A nanobody against dihydrofolate reductase from a Clostridiaceae bacterium

The target is dihydrofolate reductase from a Clostridiaceae bacterium (the sequence may be one domain of it): MIAIVNTDLNWGIGKEGDLQVHISNDLKRFKELTTGKVIIYGSKTLETYPKQKALPNRHNIILSRRQELIVENAEIVHTIKDLLKRIDQLKEEKNYKDNDFIVVGGESIYKQLLPYCTACYVTKMQIELEADAYFPNLNELSDWSLESESEKYFDSKNQIYYSFLIYKKVKEQ
The starting design is a nanobody, numbered sequentially along its chain: QVQLQESGGGLVQPGGSLRLSCAASGSVSSILATGWYRQPPGKQREWVATILRNGKINYADSVKGRFAISRDNAKNTVYLQMNDLKPEDTAVYYCNAVLRKTVSWGQGTQVTVSS

Computed backbone of the complex, before any changes:
């Protein structure tokens, strides 16, 4: 299982249930990395999607305690135990690999599933935005280390520099 | 729809002080955060300081203890007080305003620290 996240300078991921800003190249990268894969997210993240619908061309799993939640073209699981069982079934039935299961938000889902992740793909924006939701600061976690950092890119629409970081779980501890 | 106007840049000796101003107009009630950024000669723009709408303030490590950000809500103006200026603080200083899903930038003001 891996996580994909876009953060500001201080690990902020959103404000009032929405992404802070949209960077077209990051959205294209997200689509490329998740198409044909399994994405795992909470009901609050669904509310940020176009028309509040499951994303096309990928298998959607929503982790929610809401027992009566029904979402078209998405699978609902209610516990981490049920999620992990479902992941094992999908690996057997559909030949998915571990890295085909991608955590895509929000704050509560990232925090709950980070222990099961082996990598985090972080888009780091070189700006501080207002946020009320955060990704765990991986630089403060001893079981995570920065593996790579891309060159800095420039988004001309928002005039923001950003880079792509890959964090890996440290296995030798 | 927010317009920003920076002012207060100039030439100063090392150890000197300047106060930058960022005056906001337009939909000022929509501003969620105001920040200061700088672009040194031949380098990329870097973050300096931010004040959030709730009053929370953050600084880059390189300016902590020397720079202070503040806000005057009556004037819709954010200030950057820069003390103990060093040659490496020489840059074009920009302010920004963070709104929901967009960011507005000022045109910049030059700060030059030279003996």
């Amino acid at each position: 299982m891996i996580a994909i996240v876009n953060t500001d300078l201080n690990w902020g991921i959103g404000k009032e249930g929405d992404l802070q800003v949209h960077i077209s190249n990051d959205l294209k990268r997200f689509k490329e990395l998740t198409t044909g894969k399994v994405i795992i997210y909470g009901s609050k993240t669904l509310e940020t999607y176009p028309k509040q619908k499951a994303l096309p061309n990928r298998h959607n799993i929503i982790l929610s305690r809401r027992q009566e939640l029904i979402v078209e073209n998405a699978e609902i699981v209610h516990t981490i135990k049920d999620l992990l069982k479902r992941i094992d079934q999908l690996k057997e039935e559909k030949n998915y690999k571990d890295n085909d299961f991608i955590v895509v938000g929000g704050e509560s889902i990232y925090k709950q599933l980070l222990p099961y992740c082996t990598a985090c793909y972080v888009t780091k924006m070189q700006i501080e935005l207002e946020a009320d939701a955060y990704f765990p600061n991986l630089n403060e976690l001893s079981d995570w280390s920065l593996e790579s950092e891309s060159e800095k890119y420039f988004d001309s629409k928002n005039q923001i520099y950003y880079s792509f970081l890959i964090y890996k779980k440290v296995k030798e501890q | 729809q927010v317009q920003l106007q920076e002012s207060g840049g100039g030439l100063v000796q090392p150890g000197g002080s300047l106060r930058l101003s960022c005056a906001a107009s337009g939909s000022v009630s929509s501003i969620l955060a105001t920040g200061w950024y700088r672009q040194p000669p031949g380098k990329q723009r870097e973050w300096v300081a931010t004040i959030l709408r709730n009053g929370k303030i953050n600084y880059a490590d390189s300016v902590k203890g020397r720079f202070a950000i503040s806000r005057d809500n009556a004037k819709n103006t954010v200030y950057l007080q820069m003390n103990d200026l060093k040659p490496e603080d020489t840059a074009v200083y920009y302010c920004n305003a963070v709104l929901r899903k967009t960011v507005s930038w000022g045109q910049g003001t030059q700060v030059t620290v030279s003996s």
The structures and the effects on binding described here all come from computation, the effects from how a structure prediction model scores the interface; none was measured.

Q: Trial 1 makes the mutation K101->G in CDR3 of the starting design, which is the best design so far. What happens to predicted binding?

A: The predicted effect is neutral, and the starting design stays the best design so far. The binder's K101 forms a salt bridge with the target's D18, and its backbone hydrogen-bonds to the backbone of Q20. Glycine has no side chain to reach D18, so the salt bridge goes, while the backbone bond remains. The inference is that this surface salt bridge adds little to the computed binding.

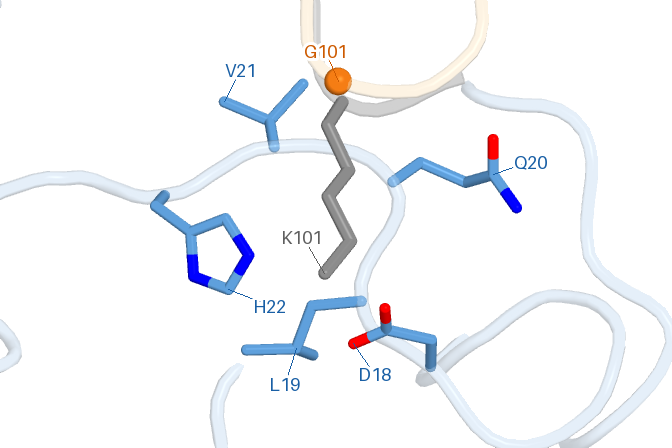
K101->G near target residues D18, L19, Q20, V21 and H22, with the old side chain in gray, the new one in orange and the target in blue. Only one of the repeated predictions is pictured each time, with dashes for its possible hydrogen bonds; some don't hold up in repeat predictions, and the text doesn't count them.

Q: Trial 2 makes the mutation A33->Q in CDR1 of the starting design. How does the result compare?

A: The mutant is predicted to bind much more tightly, so Q33 is carried forward. A33 makes no steady contact with the target. Q33 hydrogen-bonds through its side chain to the backbone of the target's E128 and E130, and lies against L129. Some neighboring contacts are given up: L32 leaves E130, and T50 and N58 each lose a contact with E128. A likely reason for the net gain is that glutamine's polar amide can satisfy backbone groups that alanine cannot reach.

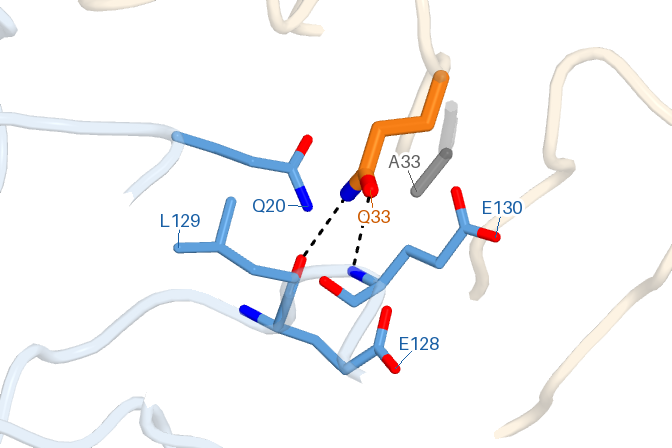
A33->Q near target residues Q20, E128, L129 and E130.

Q: Trial 3 makes the mutation Q33->L on the best design so far. Does a greasy side chain of similar length serve as well in CDR1?

A: It is disfavored by the calculation, by a plain margin, and Q33 stays. L33 still touches L129 and now E130 too, but it cannot hydrogen-bond to the backbone of E128 and E130. T50 and N58 regain contacts with E128, while W47 loses its contact with E128 and L52 its contact with E130. The probable cause is the missing polar group, since nonpolar contact with L129 survives.

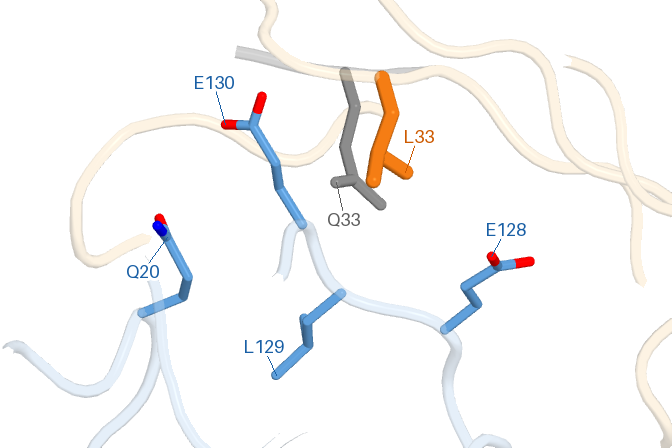
Q33->L near target residues Q20, E128, L129 and E130.

Q: Trial 4 makes the mutation N96->F at the start of CDR3. What does the larger, aromatic side chain do?

A: The predicted effect is strongly negative, and the mutation is dropped. N96 has only a slight contact with the target's I127. With F96 the model no longer settles on a reliable placement, so there are no new contacts to interpret. Phenylalanine's bulk may not fit here, though that is only an inference.

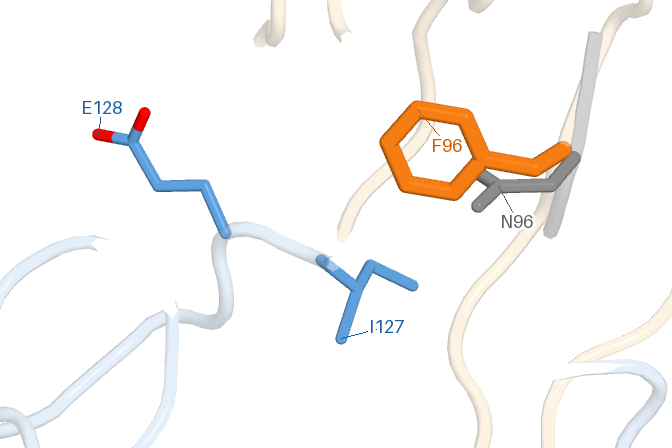
N96->F near target residues I127 and E128.

Q: Trial 5 makes the mutation V98->Q in CDR3. How does a polar side chain fare at this position?

A: It is predicted to bind far more weakly, and V98 is kept. V98 rests against the target's L129, a contact between two nonpolar side chains. With Q98 the predicted complex loses its dependable arrangement. A polar amide is probably a poor partner for leucine.

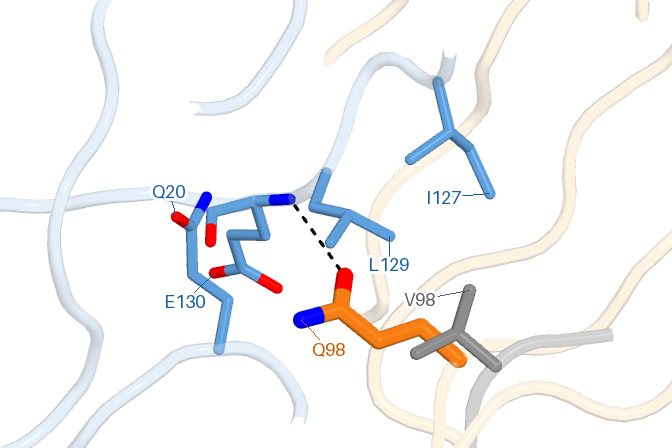
V98->Q near target residues Q20, I127, L129 and E130.

Q: Trial 6 makes the mutation V98->P at the same position. What does proline, which is also nonpolar, do here?

A: The calculation disfavors it heavily, and V98 again remains. As with glutamine, the contact with L129 cannot be traced in a trustworthy model. Polarity cannot be the explanation this time. Proline's rigid ring restricts the backbone, which may disturb the loop.

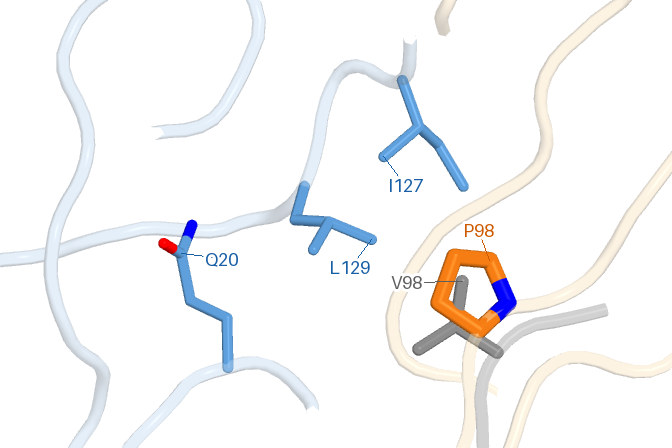
V98->P near target residues Q20, I127 and L129.

Q: Trial 7 makes the mutation T50->E in CDR2. What is the effect of a longer, negatively charged side chain?

A: The predicted effect is strongly negative, so T50 stays. T50 hydrogen-bonds to the target's E128. E50 leaves the model without a reliable placement. Glutamate is larger than threonine and carries the same charge as E128, and either property could be responsible.

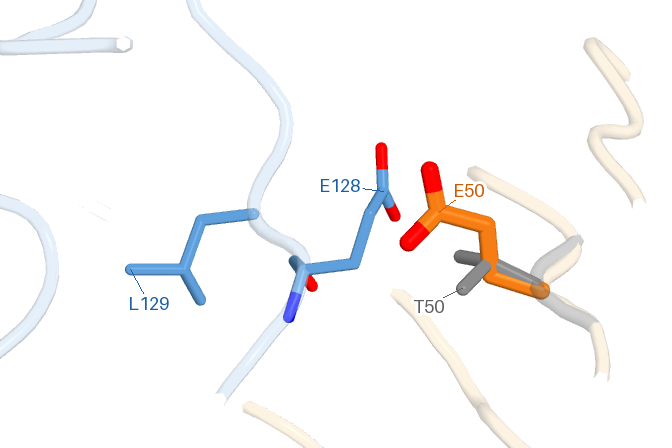
T50->E, laid onto the earlier design's pose, near target residues E128 and L129.

Q: Trial 8 makes the mutation L52->Y in CDR2 of the best design so far, which carries Q33. What does the aromatic ring with its hydroxyl do?

A: The mutant is predicted to bind more tightly, by a plain margin, and Q33/Y52 becomes the best design so far. L52 touches only the target's E130. Y52 keeps that contact, also lies against E128 and hydrogen-bonds to it. Tyrosine probably helps by combining a broad surface with a polar group, which leucine lacks.

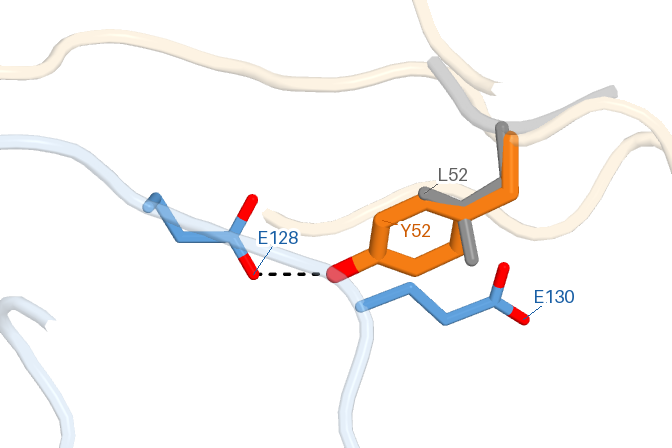
L52->Y near target residues E128 and E130.

Q: Trial 9 makes the mutation Y52->H. Can another ring with polar atoms take tyrosine's place?

A: No; it is predicted to bind far more weakly, and Y52 is retained. H52 still rests against E130 but loses both its hydrogen bond and its packing with E128. N58 gains a hydrogen bond to E128, which does not make up the difference. Histidine's smaller ring may simply offer too little reach or surface.

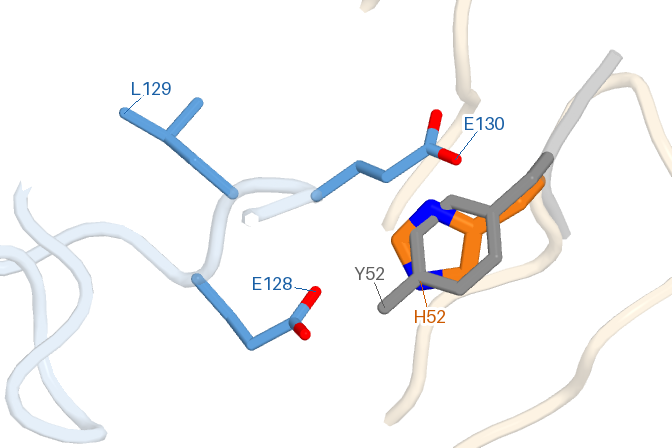
Y52->H near target residues E128, L129 and E130.

Q: Trial 10 makes the mutation V103->L in CDR3. What does a slightly larger nonpolar side chain change?

A: Almost nothing in predicted binding, and V103 stays in the best design so far. Both valine and leucine lie against the target's I127 and N158. The backbone bond between K101 and Q20 disappears, yet the computed result holds level. The two side chains are presumably interchangeable because both are nonpolar and similar in size.

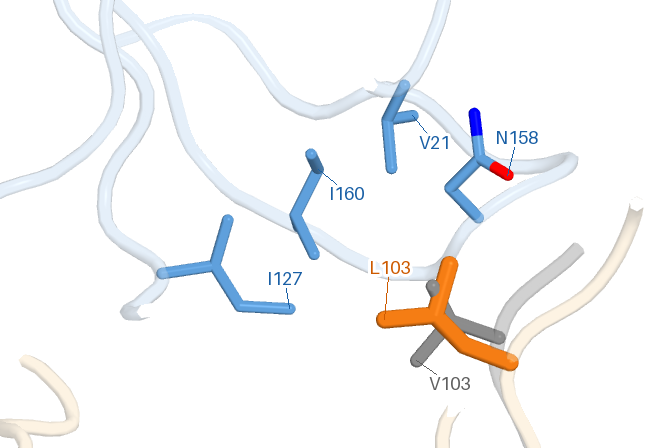
V103->L near target residues V21, I127, N158 and I160.

Q: Trial 11 makes the mutation Q33->K in CDR1. Does a positive charge suit a site close to E128 and E130?

A: It is strongly disfavored by the calculation, and Q33 stays. Q33 bonds to the backbone of E128 and E130 and touches L129; with K33, no dependable placement emerges. Simple charge attraction would suggest the opposite result, and the contacts do not explain the loss. At the least, a long charged chain does not stand in for glutamine's amide.

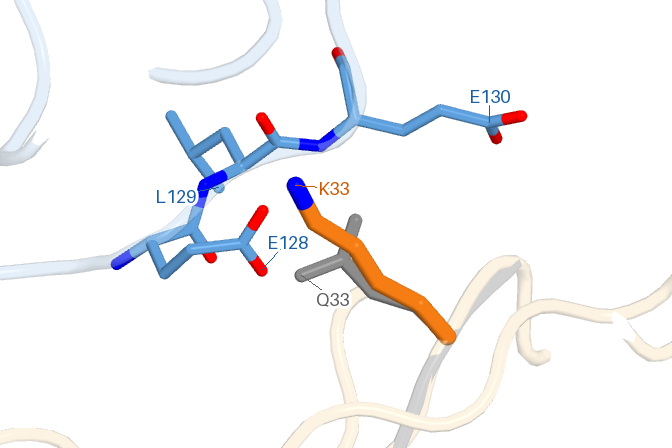
Q33->K, laid onto the earlier design's pose, near target residues E128, L129 and E130.

Q: Trial 12 makes the mutation T50->H in CDR2. How does a ring do in place of threonine?

A: The predicted effect is strongly negative, and T50 is kept. H50 has only a marginal contact with E128 in place of threonine's hydrogen bond. Y52 also loses its hydrogen bond and packing with E128, and W47 leaves L9, while T102 gains a hydrogen bond to N158. Histidine's greater size may be pushing neighboring contacts away.

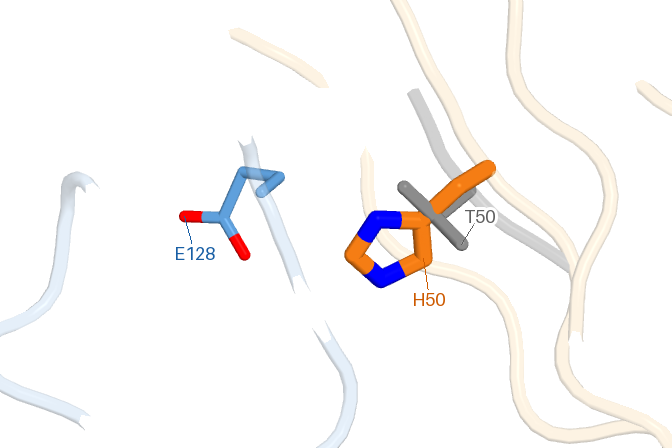
T50->H near target residue E128.

Q: Trial 13 makes the mutation Y52->N in CDR2. Is a small polar side chain enough here?

A: It is not; the mutant is predicted to bind far more weakly, and Y52 remains. N52 hydrogen-bonds to E130 and rests against it, but makes no contact with E128. T102 gains a hydrogen bond to N158 without rescuing the result. Having a polar group is apparently insufficient without tyrosine's larger aromatic surface.

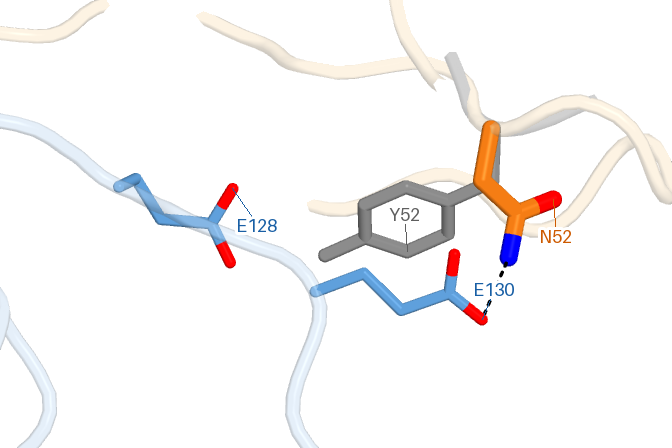
Y52->N near target residues E128 and E130.

Q: Trial 14 makes the mutation V103->K in CDR3. What does a charged side chain do at this position?

A: It is predicted to bind far more weakly, so V103 stays. V103 lies against I127 and N158, and K103 leaves no reliable placement in the model. Burying a positive charge beside nonpolar I127 is probably costly, which fits with leucine being tolerated at the same position.

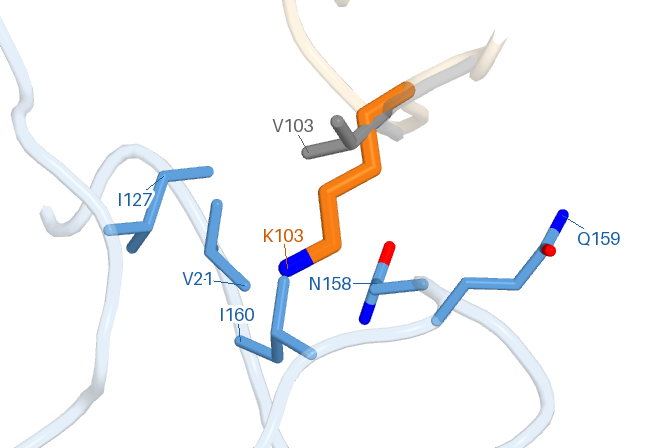
V103->K, laid onto the earlier design's pose, near target residues V21, I127, N158, Q159 and I160.

Q: Trial 15 makes the mutation K101->M in CDR3. What follows from exchanging the charge for a long nonpolar chain?

A: The predicted effect is neutral, and K101 is kept. M101 loses the salt bridge with D18, retains the backbone bond to Q20 and gains a contact with the target's H22. As with glycine, the lost charge pair seems to carry little weight in the calculation.

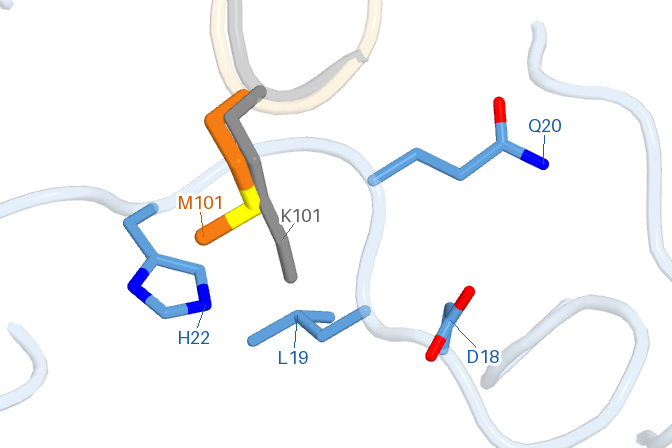
K101->M near target residues D18, L19, Q20 and H22.

Q: Trial 16 makes the mutation T50->K in CDR2. Does a charge opposite to that of E128 help?

A: The calculation disfavors it strongly, and T50 remains. The hydrogen bond to E128 gives way to a model with no trustworthy arrangement. Opposite charge does not rescue this position, so the extra size shared by glutamate, histidine and lysine is the more consistent explanation.

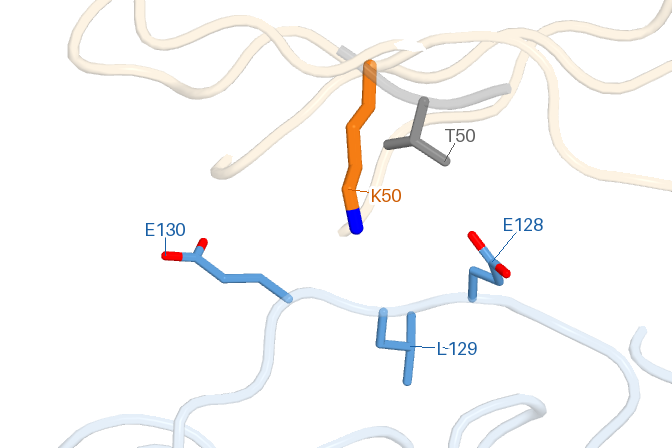
T50->K near target residues E128, L129 and E130.

Q: Trial 17 makes the mutation Q33->A, restoring the starting residue in CDR1 while Y52 stays in place. What is the outcome?

A: The predicted effect is strongly negative, and Q33 is retained. Alanine is too short and nonpolar to replace the side-chain bonds to the backbone of E128 and E130, and the model loses its reliable placement. Y52 evidently does not make Q33 dispensable in the calculation.

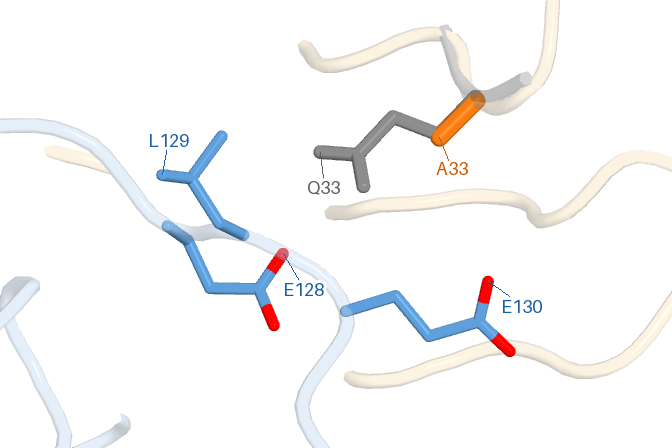
Q33->A, laid onto the earlier design's pose, near target residues E128, L129 and E130.

The overall best is the starting design with A33->Q/L52->Y, predicted to bind much more tightly than the start: QVQLQESGGGLVQPGGSLRLSCAASGSVSSILQTGWYRQPPGKQREWVATIYRNGKINYADSVKGRFAISRDNAKNTVYLQMNDLKPEDTAVYYCNAVLRKTVSWGQGTQVTVSS

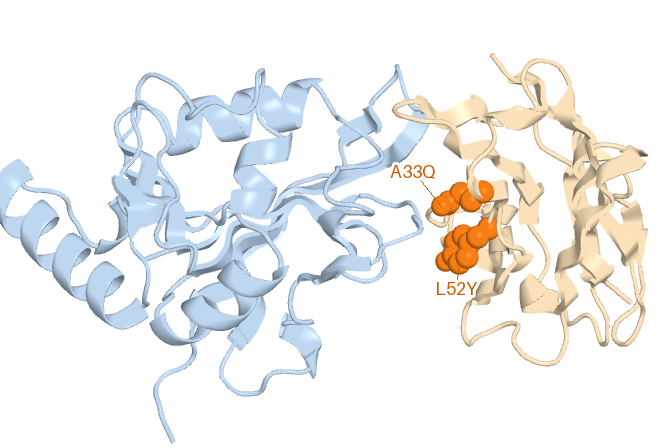
The whole final complex, with the target in pale blue, the binder in pale orange and the side chains that differ from the start as orange spheres.

What does this target want from a binder? The predictions favor close engagement of the target's I127 to E130 stretch. Position 33 needs glutamine: its side chain bonds to the target's backbone, and leucine, lysine and alanine all do worse. Position 52 favors tyrosine, which both packs and hydrogen-bonds; leucine is weaker, and histidine and asparagine lose E128. Position 50 favors small, polar threonine, and the larger glutamate, histidine and lysine are best avoided whatever their charge.

In CDR3, position 98 favors valine against L129, with glutamine and proline both disfavored. Position 103 accepts valine or leucine beside I127 but not lysine. Phenylalanine is to be avoided at position 96, the only change tried there. Position 101 is tolerant: the salt bridge with D18 appears dispensable, so it is a poor place to look for large predicted gains. The framework residues Y37, Q44, R45, W47 and W105 also touch the target in the final model, but no trial changes them, so their importance remains open.